Side-chain swaps in a nanobody designed against a Cro/CI family regulator

The site on this Cro/CI family transcriptional regulator from Chromobacteriaceae posed a mixed chemical problem. Its helices and loops presented aromatic and aliphatic side chains beside charged residues and glycines, so a binder had to cover nonpolar surface without stranding polar groups. Everything said here about structures and binding came from computation, not measurement.

Target sequence: MDDKDIIENLGGVKRVSTVCGISPSAVSQWKASNSIPRGWKMFFLAAFPAECGLPAAPDFRSGLTITPPTHAPTT

Starting nanobody (VHH): QVQLVETGGGLVQPGGSLRLSCAASGFTISKNLMGWARQVPGKGLEWVSYINKNGLIDYQDSVKGRFTISRDNAKSTVYLQMNSLKPEDTAVYYCATVISDPGDRDSSLSWGQGTQVTVSS

Co-folded model of the target and the binder:
Amino acid sequence: MDDKDIIENLGGVKRVSTVCGISPSAVSQWKASNSIPRGWKMFFLAAFPAECGLPAAPDFRSGLTITPPTHAPTT
Amino acid sequence: QVQLVETGGGLVQPGGSLRLSCAASGFTISKNLMGWARQVPGKGLEWVSYINKNGLIDYQDSVKGRFTISRDNAKSTVYLQMNSLKPEDTAVYYCATVISDPGDRDSSLSWGQGTQVTVSS
């Protein structure tokens, strides 16, 4: 799933800008470049897995591909 | 630089309460999304709650009405009040923040070492 499709599945530029607390123009640039910044993408994958194309996890005990680093910085 | 330290975890019986604290340093918590995530060993990460820089709060459906996120900007501290705890709330709880660069072209997710919450009879 492309990053621009994630933005649309989350409810579009306006909804994503509201959730993140950033400008709509910044989110529009993510969509146009098909590239969500890594920190925001990790947040969306954890908070909104279905919108990111991951299986719905009604009990969240199902495996996700995201594992937070316990001690390593993100790049 | 960025440091997050969680405290307040422990062992509690079902129906009990705990209050988690997250002491933050190296950045301004009011300018960033702050949140709580949890992970059962061997499972994926699950976001529990967040508060963004504009004060928008949301909760995962399974904790809505039982958990409350708050922040004290003067103390650089974020809290998670957990009431009516259930065995399925057992996890390591992480405080987390998303820090964006100016212009929002880059960002990083940071979290602390976590605090264990165990809900068992």

Residues were numbered sequentially along each chain, not by an antibody scheme. Every swap was in the binder, and each mutant was made from and compared with the baseline, the best design up to that point.

(1) K53T + L109S changed CDR2 Lys53, which lay against target Gly21 and hydrogen-bonded to its backbone, and CDR3 Leu109, which rested on target Met42. With these swaps in place, the binder was predicted to underperform the baseline. Thr53 kept the hydrogen bond without the packing, and Ser109 only grazed target Gly39 and Met42. Both shorter side chains covered less surface, a plausible cause of the loss.

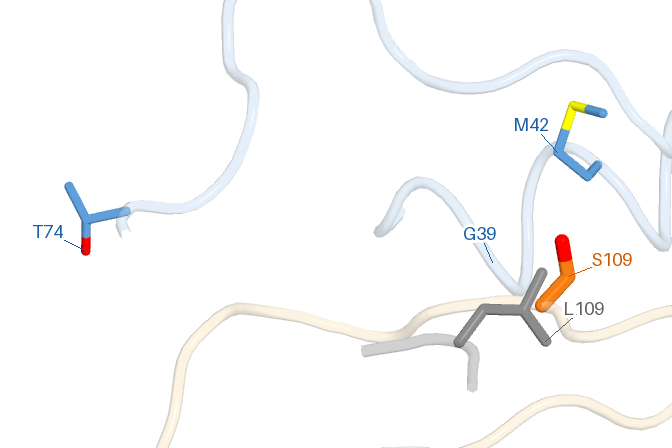
L109S near target Gly39, Met42 and Thr74, with the old side chain gray, the new one orange and target residues blue. Each close-up shows one of several predicted models, with close polar atoms joined by dashes; only those that persist from model to model count as bonds in the text.

(2) Y50F + S108N altered CDR2 Tyr50, which contacted target Val19 and Phe43, and CDR3 Ser108, which skimmed target Gly39. The binder bearing them performed like the baseline in the prediction and was not kept. Phe50 preserved the ring's contacts, suggesting that the hydroxyl was dispensable. Asn108 hydrogen-bonded to target Arg38, with no evident net benefit.

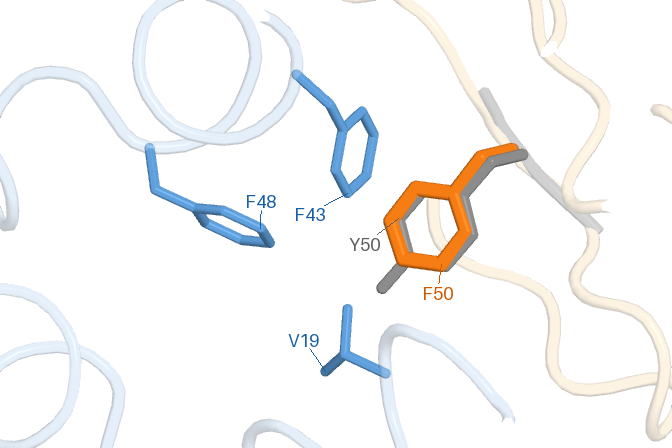
Y50F beside target Val19, Phe43 and Phe48.

(3) D104G + D106S removed two CDR3 acids. Asp104 had contacted target Ile22 and Ala26 and bonded through its backbone to target Trp30, while Asp106 had brushed target Pro37. The modelled binder appeared to bind just as tightly. Gly104 retained the backbone bond, and binder Ser100 and Ser107 closed against target Trp40, perhaps offsetting the lost side-chain contacts.

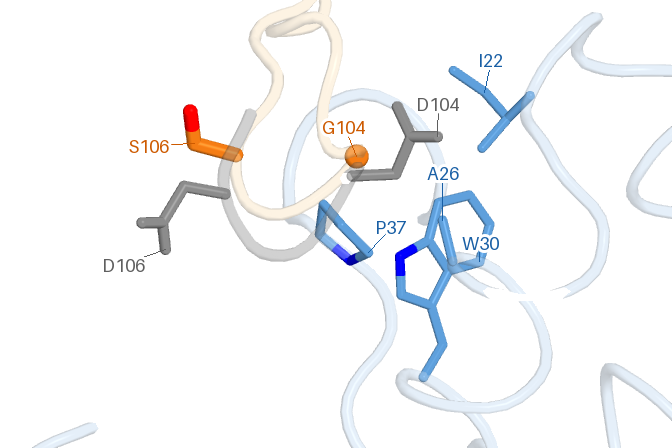
D104G + D106S with target Ile22, Ala26, Trp30 and Pro37.

(4) L56F + D104E replaced CDR2 Leu56, which sat against target Thr18, and Asp104, next to target Ile22, Ala26 and Trp30. The predicted effect on binding was neutral. In an altered pose, Phe56 covered target Thr18 and Val19, and binder Tyr50 and Asn52 reached target Phe48 and Cys20, respectively. Glu104 made no lasting contact, so gains in CDR2 may have balanced losses in CDR3.

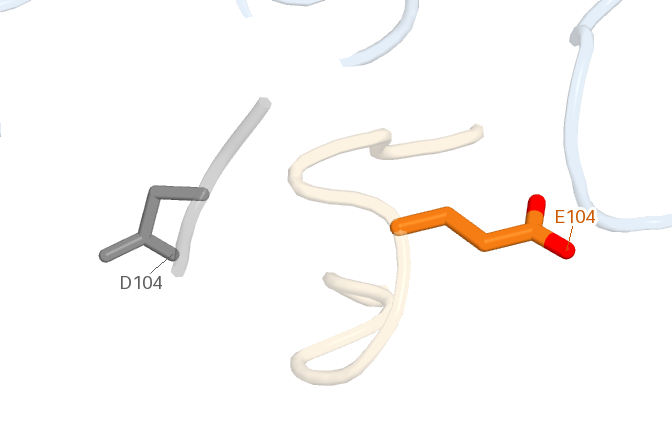
D104E, with the old binder laid onto the new pose and no target residue close enough to draw.

(5) Y50F + L56I made conservative changes to the residues facing target Val19 and Phe43 (Tyr50) and Thr18 (Leu56). With both in place, the binder was predicted to match the baseline. It sat somewhat differently, but each new side chain kept its predecessor's partners, consistent with tolerance for similar nonpolar shapes.

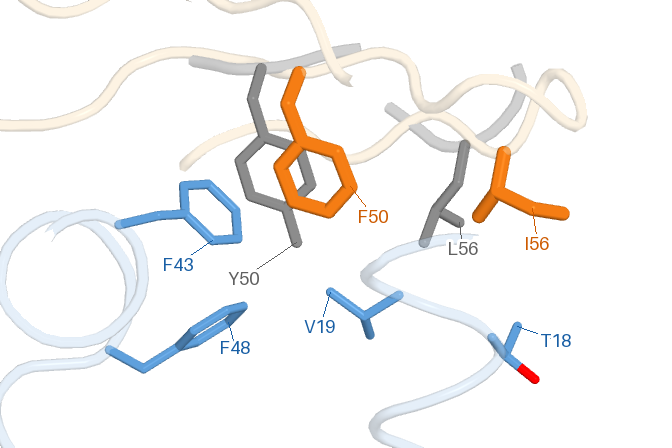
Y50F + L56I with target Thr18, Val19, Phe43 and Phe48.

(6) N52S + L56N changed CDR2 Asn52, which hydrogen-bonded to the backbone of target Thr18 and Val19, and Leu56, which leaned on Thr18. This mutant underperformed the baseline in the prediction. The binder moved, and Ser52, probably too short, lost those bonds. Asn56 bonded to the target Thr18 backbone, but apparently could not make up for them and for the leucine's packing.

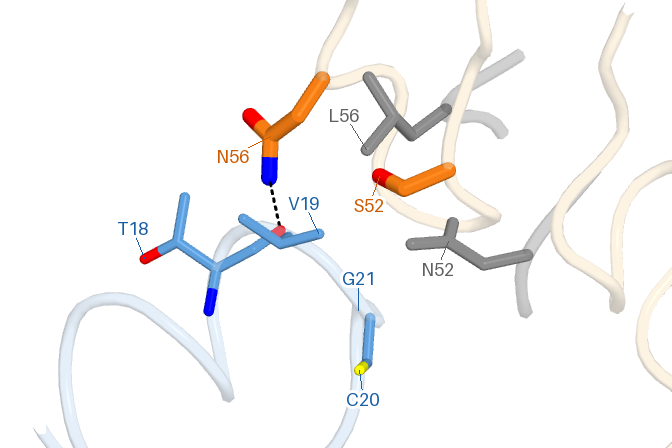
N52S + L56N with target Thr18, Val19, Cys20 and Gly21.

(7) K53T + L109Q again changed Lys53, at target Gly21, and Leu109, at target Met42. The modelled binder appeared to bind less tightly. Gln109 still reached Met42, while Thr53 again kept only its hydrogen bond. The shared K53T was a suspect, although a polar amide may also have suited the methionine less well than leucine did.

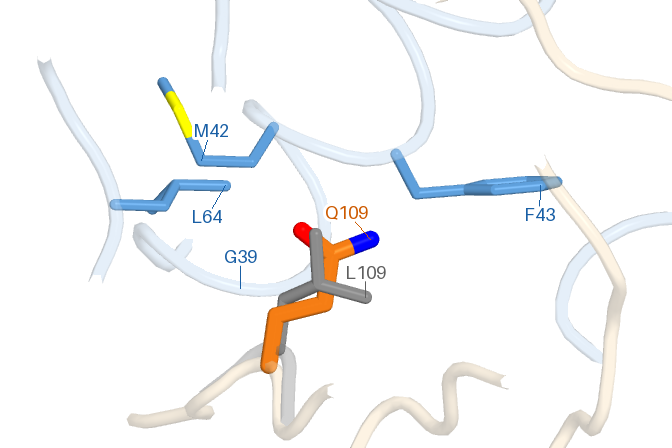
L109Q with target Gly39, Met42, Phe43 and Leu64, the old binder laid onto the new pose.

(8) R105W + L109Y put aromatic rings in place of CDR3 Arg105, marginally in touch with target Pro37, and Leu109, on target Met42. The result was a predicted loss for binding. Trp105 only skimmed target Gln29 and Pro37, whereas Tyr109 contacted target Gly39 and Met42. These contacts did not explain the decline.

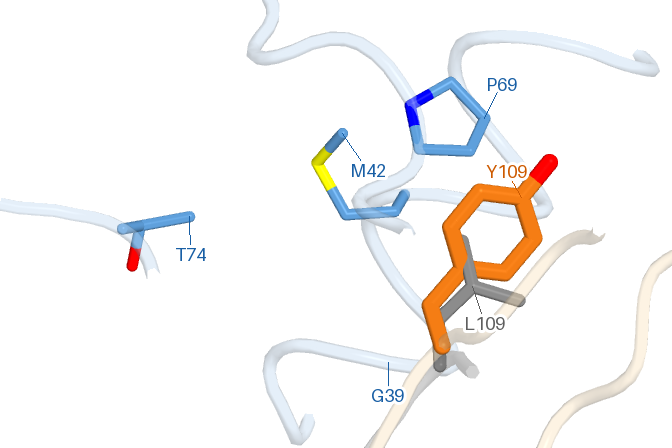
L109Y with target Gly39, Met42, Pro69 and Thr74.

(9) P102E + D104G + R105Q changed three CDR3 residues: Pro102, which had no regular partner, Asp104, at target Ile22, Ala26 and Trp30, and Arg105, near target Pro37. With these in place, the binder was predicted to match the baseline. Glu102 and Gln105 added no contacts. As in mutant 3, Gly104 kept its backbone bond and binder Ser100 and Ser107 settled against target Trp40, suggesting that the loop could compensate for the missing aspartate.

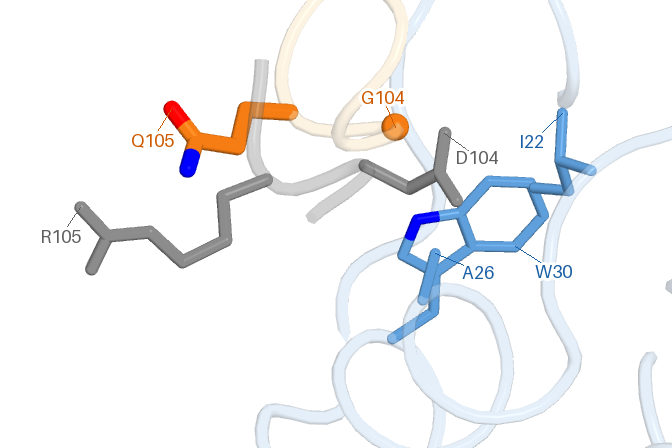
D104G + R105Q with target Ile22, Ala26 and Trp30.

(10) Y50L + G103I + S107Q changed Tyr50, on target Val19 and Phe43, CDR3 Gly103, close to target Ala26, and CDR3 Ser107, hydrogen-bonded to the backbone of target Gly39 and Trp40. The mutant was predicted to fall far below the baseline. Leu50 kept only Phe43, Ile103 found no partner, and Gln107 engaged Trp40 but lost the Gly39 bonds. The binder shifted, pulling its framework Trp47 off target Phe43 and Ala46 and its Leu56 off target Thr18. Glutamine may have been too long for serine's close backbone approach, though no swap was isolated.

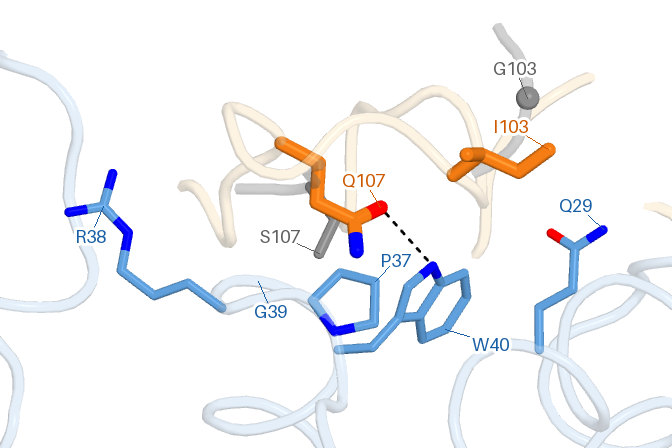
S107Q + G103I with target Gln29, Pro37, Arg38, Gly39 and Trp40, the old binder laid onto the new pose.

(11) L56Y + D101A + R105Q replaced Leu56, on target Thr18, CDR3 Asp101, which had no regular partner, and Arg105, near target Pro37. The modelled binder appeared to bind more tightly and became the baseline. Tyr56 covered target Thr18 and Val19 and hydrogen-bonded to target Arg15, while Gln105 bonded to target Gln29 and Ala101 stayed free. Binder Asn52 gained target Cys20, and binder Asp104 lost target Ala26. Tyrosine's pairing of ring and hydroxyl plausibly helped, since phenylalanine there and R105Q had each appeared in neutral mutants, but the credit could not be divided.

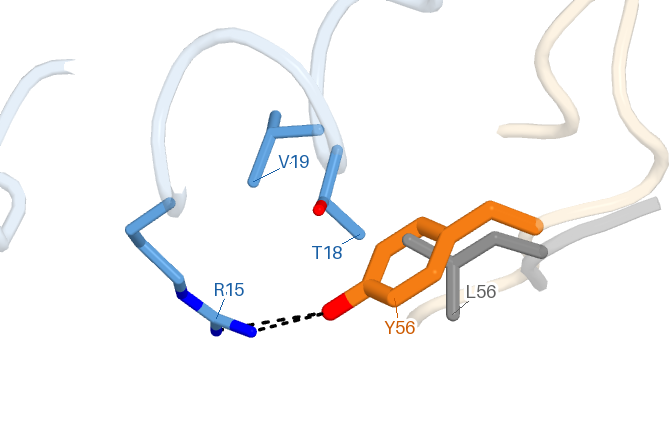
L56Y with target Arg15, Thr18 and Val19.

(12) Y56L + D104G + Q105R changed Tyr56, at target Arg15, Thr18 and Val19, Asp104, at target Ile22 and Trp30, and Gln105, bonded to target Gln29. The combination was a predicted loss for binding. The binder reoriented, Gly104 disengaged, and the bonds to Arg15 and Gln29 vanished, as did binder Asn52's contact with target Cys20. A new bond from framework Gln39 to target Asp59 apparently did not compensate, supporting a role for at least one of the reverted residues.

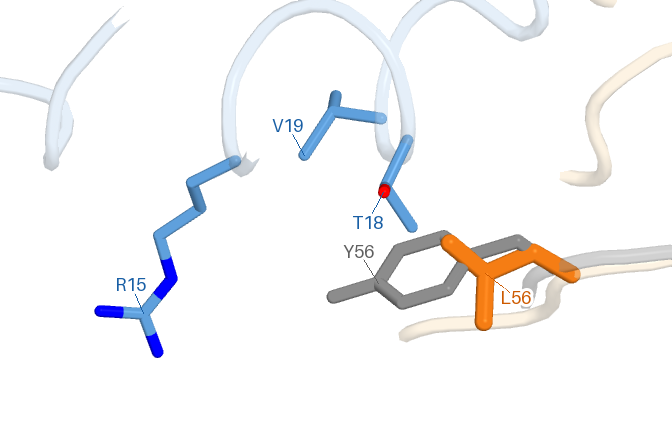
Y56L with target Arg15, Thr18 and Val19.

(13) Y50L + D104G trimmed Tyr50, then against target Val19, Phe43 and Phe48, and Asp104, at target Ile22 and Trp30. With these in place, the binder was predicted to outperform the baseline, and both were carried forward. Leu50 touched only Phe43 and Gly104 made slight contacts. In the new pose, binder Gly103 took over the backbone bond to Trp30, and binder Ser100 and Ser107 pressed against target Trp40 and Gly39, respectively. Binder Val98 left Gly39, and the bond to target Gln29 was lost. Smaller residues may have let CDR3 settle better, but both swaps had also appeared in weaker mutants, so any benefit depended on context.

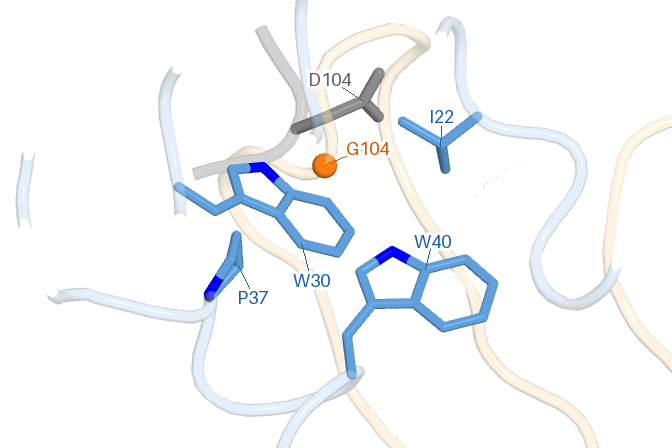
D104G with target Ile22, Trp30, Pro37 and Trp40, the old binder laid onto the new pose.

(14) N54L + L109S + S110R changed CDR2 Asn54, which brushed target Gly21, Leu109, on target Met42, and CDR3 Ser110, which had no regular partner. The mutant was predicted to underperform the baseline by a wide margin. Leu54 contacted Gly21, Ser109 traded Met42 for target Gly39, and Arg110 stayed free. As the binder moved, its Trp47 left target Phe43 and Ala46 for Phe48. Despite some new contacts, the disturbed hydrophobic core was a likely cause.

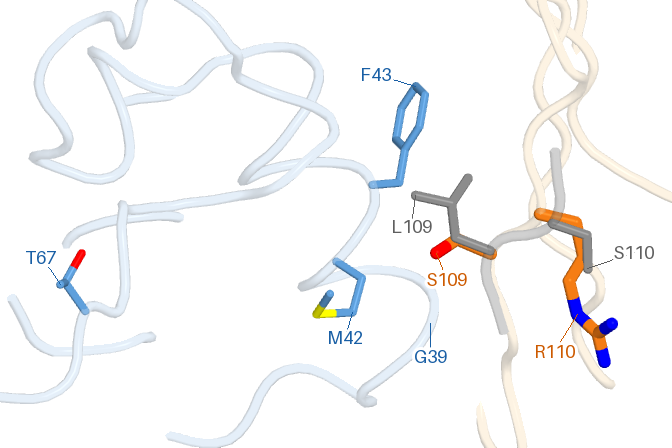
L109S + S110R with target Gly39, Met42, Phe43 and Thr67.

(15) S100K + G104S enlarged CDR3 Ser100, which touched and hydrogen-bonded to target Trp40, and Gly104, loosely adjoining target Ile22, Trp30, Pro37 and Trp40. The modelled binder appeared to bind much less tightly. Neither new residue held a contact, and in the changed pose binder Gly103 lost its bond to Trp30, although binder Asp106 gained one to the target Arg38 backbone. The added bulk may have displaced a closely fitted loop.

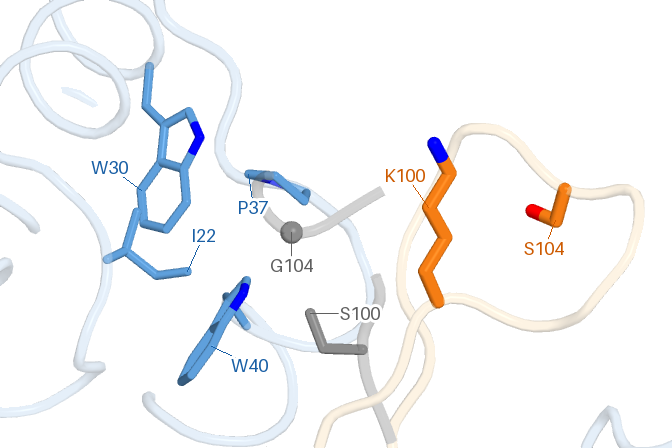
S100K + G104S with target Ile22, Trp30, Pro37 and Trp40.

(16) K53E + L109D placed acids at Lys53, on target Gly21, and Leu109, on target Met42. The outcome was a large predicted loss for binding. Glu53 lost the backbone bond, Asp109 lay against target Gly39 and Met42, and the repositioned binder lost its bond to target Trp30. Chemically, glutamate could not donate a hydrogen bond as lysine had, and a carboxylate beside methionine was probably costly to strip of water.

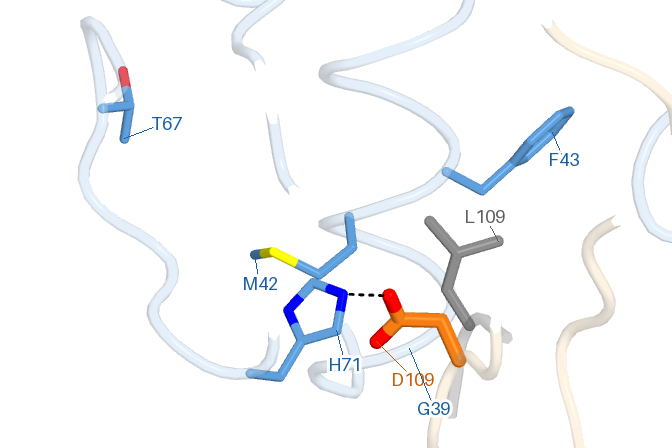
L109D with target Gly39, Met42, Phe43, Thr67 and His71.

(17) V98T + G104F changed CDR3 Val98, against target Trp40 and Phe43, and Gly104, near target Trp30 and Trp40. With these in place, the binder was predicted to trail the baseline badly. Thr98 lost Phe43, Phe104 found no partner, and the shifted binder lost its Ser100 contacts with Trp40 and its Gly103 bond to Trp30. A hydroxyl among aromatic rings, a bulky group in the loop, or both could have been responsible.

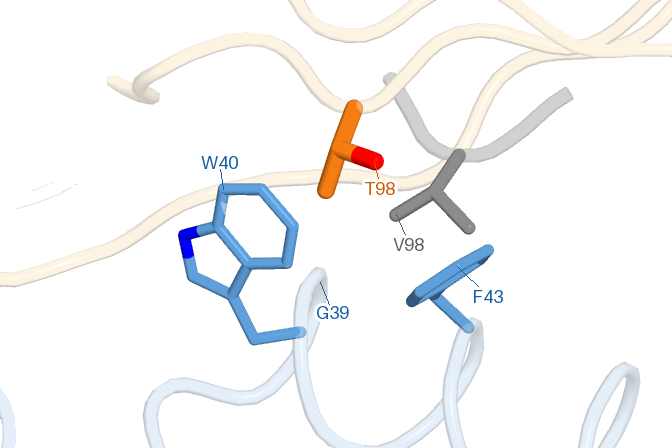
V98T with target Gly39, Trp40 and Phe43.

(18) I99T + G103N changed CDR3 Ile99, which had no regular partner, and Gly103, whose backbone bonded to target Trp30. The binder bearing them outperformed the baseline in the prediction and replaced it. Thr99 stayed free, and Asn103 only grazed target Ile22, Ala26 and Trp30. At target Trp40, binder Ser100 withdrew, while binder Gly104 formed a backbone bond and binder Ser107 added packing. Framework Gln39 also bonded to target Asp59. The gain thus seemed indirect, perhaps arising from a reshaped loop.

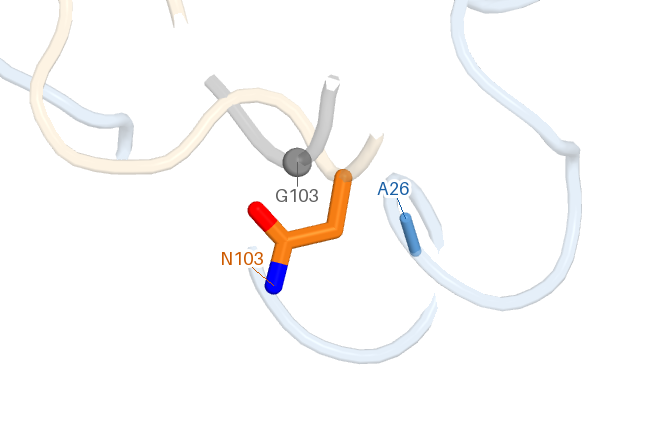
G103N beside target Ala26.

(19) Y56F + S107L + L109Y changed Tyr56, at target Arg15, Thr18 and Val19, Ser107, bonded to target Gly39 and Trp40, and Leu109, on target Met42. The modelled binder appeared to bind much less tightly. Phe56 and Leu107 kept their packing but lost their hydrogen bonds, and Tyr109 reached Met42 and target Phe43. The binder moved, and its Trp47 again left target Phe43 and Ala46. Extra nonpolar bulk apparently could not replace well-placed polar bonds.

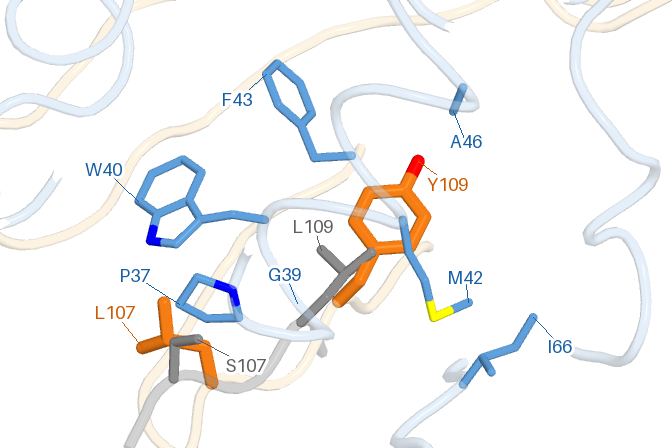
S107L + L109Y with target Pro37, Gly39, Trp40, Met42, Phe43 and Ala46.

The best design was mutant 18, carrying Y50L + L56Y + I99T + D101A + G103N + D104G + R105Q. It was predicted to bind far better than the starting nanobody, with a confidently modelled interface.

Final sequence: QVQLVETGGGLVQPGGSLRLSCAASGFTISKNLMGWARQVPGKGLEWVSLINKNGYIDYQDSVKGRFTISRDNAKSTVYLQMNSLKPEDTAVYYCATVTSAPNGQDSSLSWGQGTQVTVSS

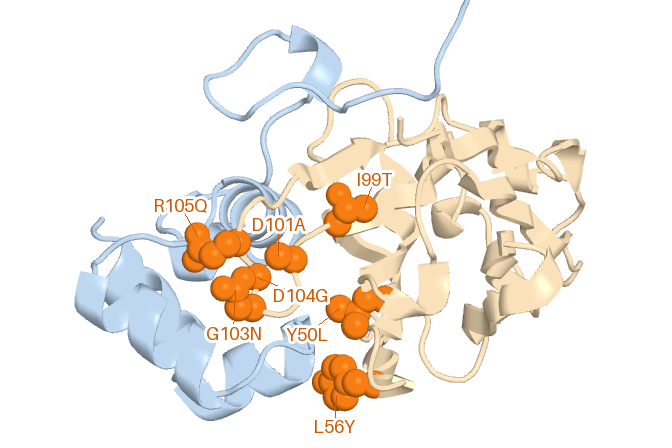
The final complex, with the target pale blue, the binder pale orange and side chains that differ from the start as orange spheres.

For this target, the predictions favored a nonpolar core bordered by hydrogen bonds. Binder Leu33 and Val98 covered target Trp40 and Phe43, binder Trp47 covered target Phe43, Ala46 and Ala47, and binder Leu109 met target Met42. Framework Leu45 and Trp111 extended the patch to target Phe60, with Trp111 also reaching target Pro69 and Thr70, and framework Gln39 bonded to target Asp59.

In CDR2, the predictions favored Asn52 and Lys53 against the backbone of target Thr18, Val19 and Gly21, and tyrosine at 56, combining packing with a bond to target Arg15. In CDR3, they favored a small hydroxyl side chain at 107 against target Gly39 and Trp40 and, in the later designs, glycine at 104. Binder position 50 accepted aromatic or, in a suitable context, aliphatic residues.

Every mutant that replaced binder Lys53, Ser107 or Leu109 was predicted to be weaker, as were those that shortened Asn52, made Val98 polar, or enlarged Ser100 or Gly104. Because swaps always came in combination, these were patterns rather than isolated effects, but they argued against polar groups in the core and against bulk where CDR3 lay close to the target.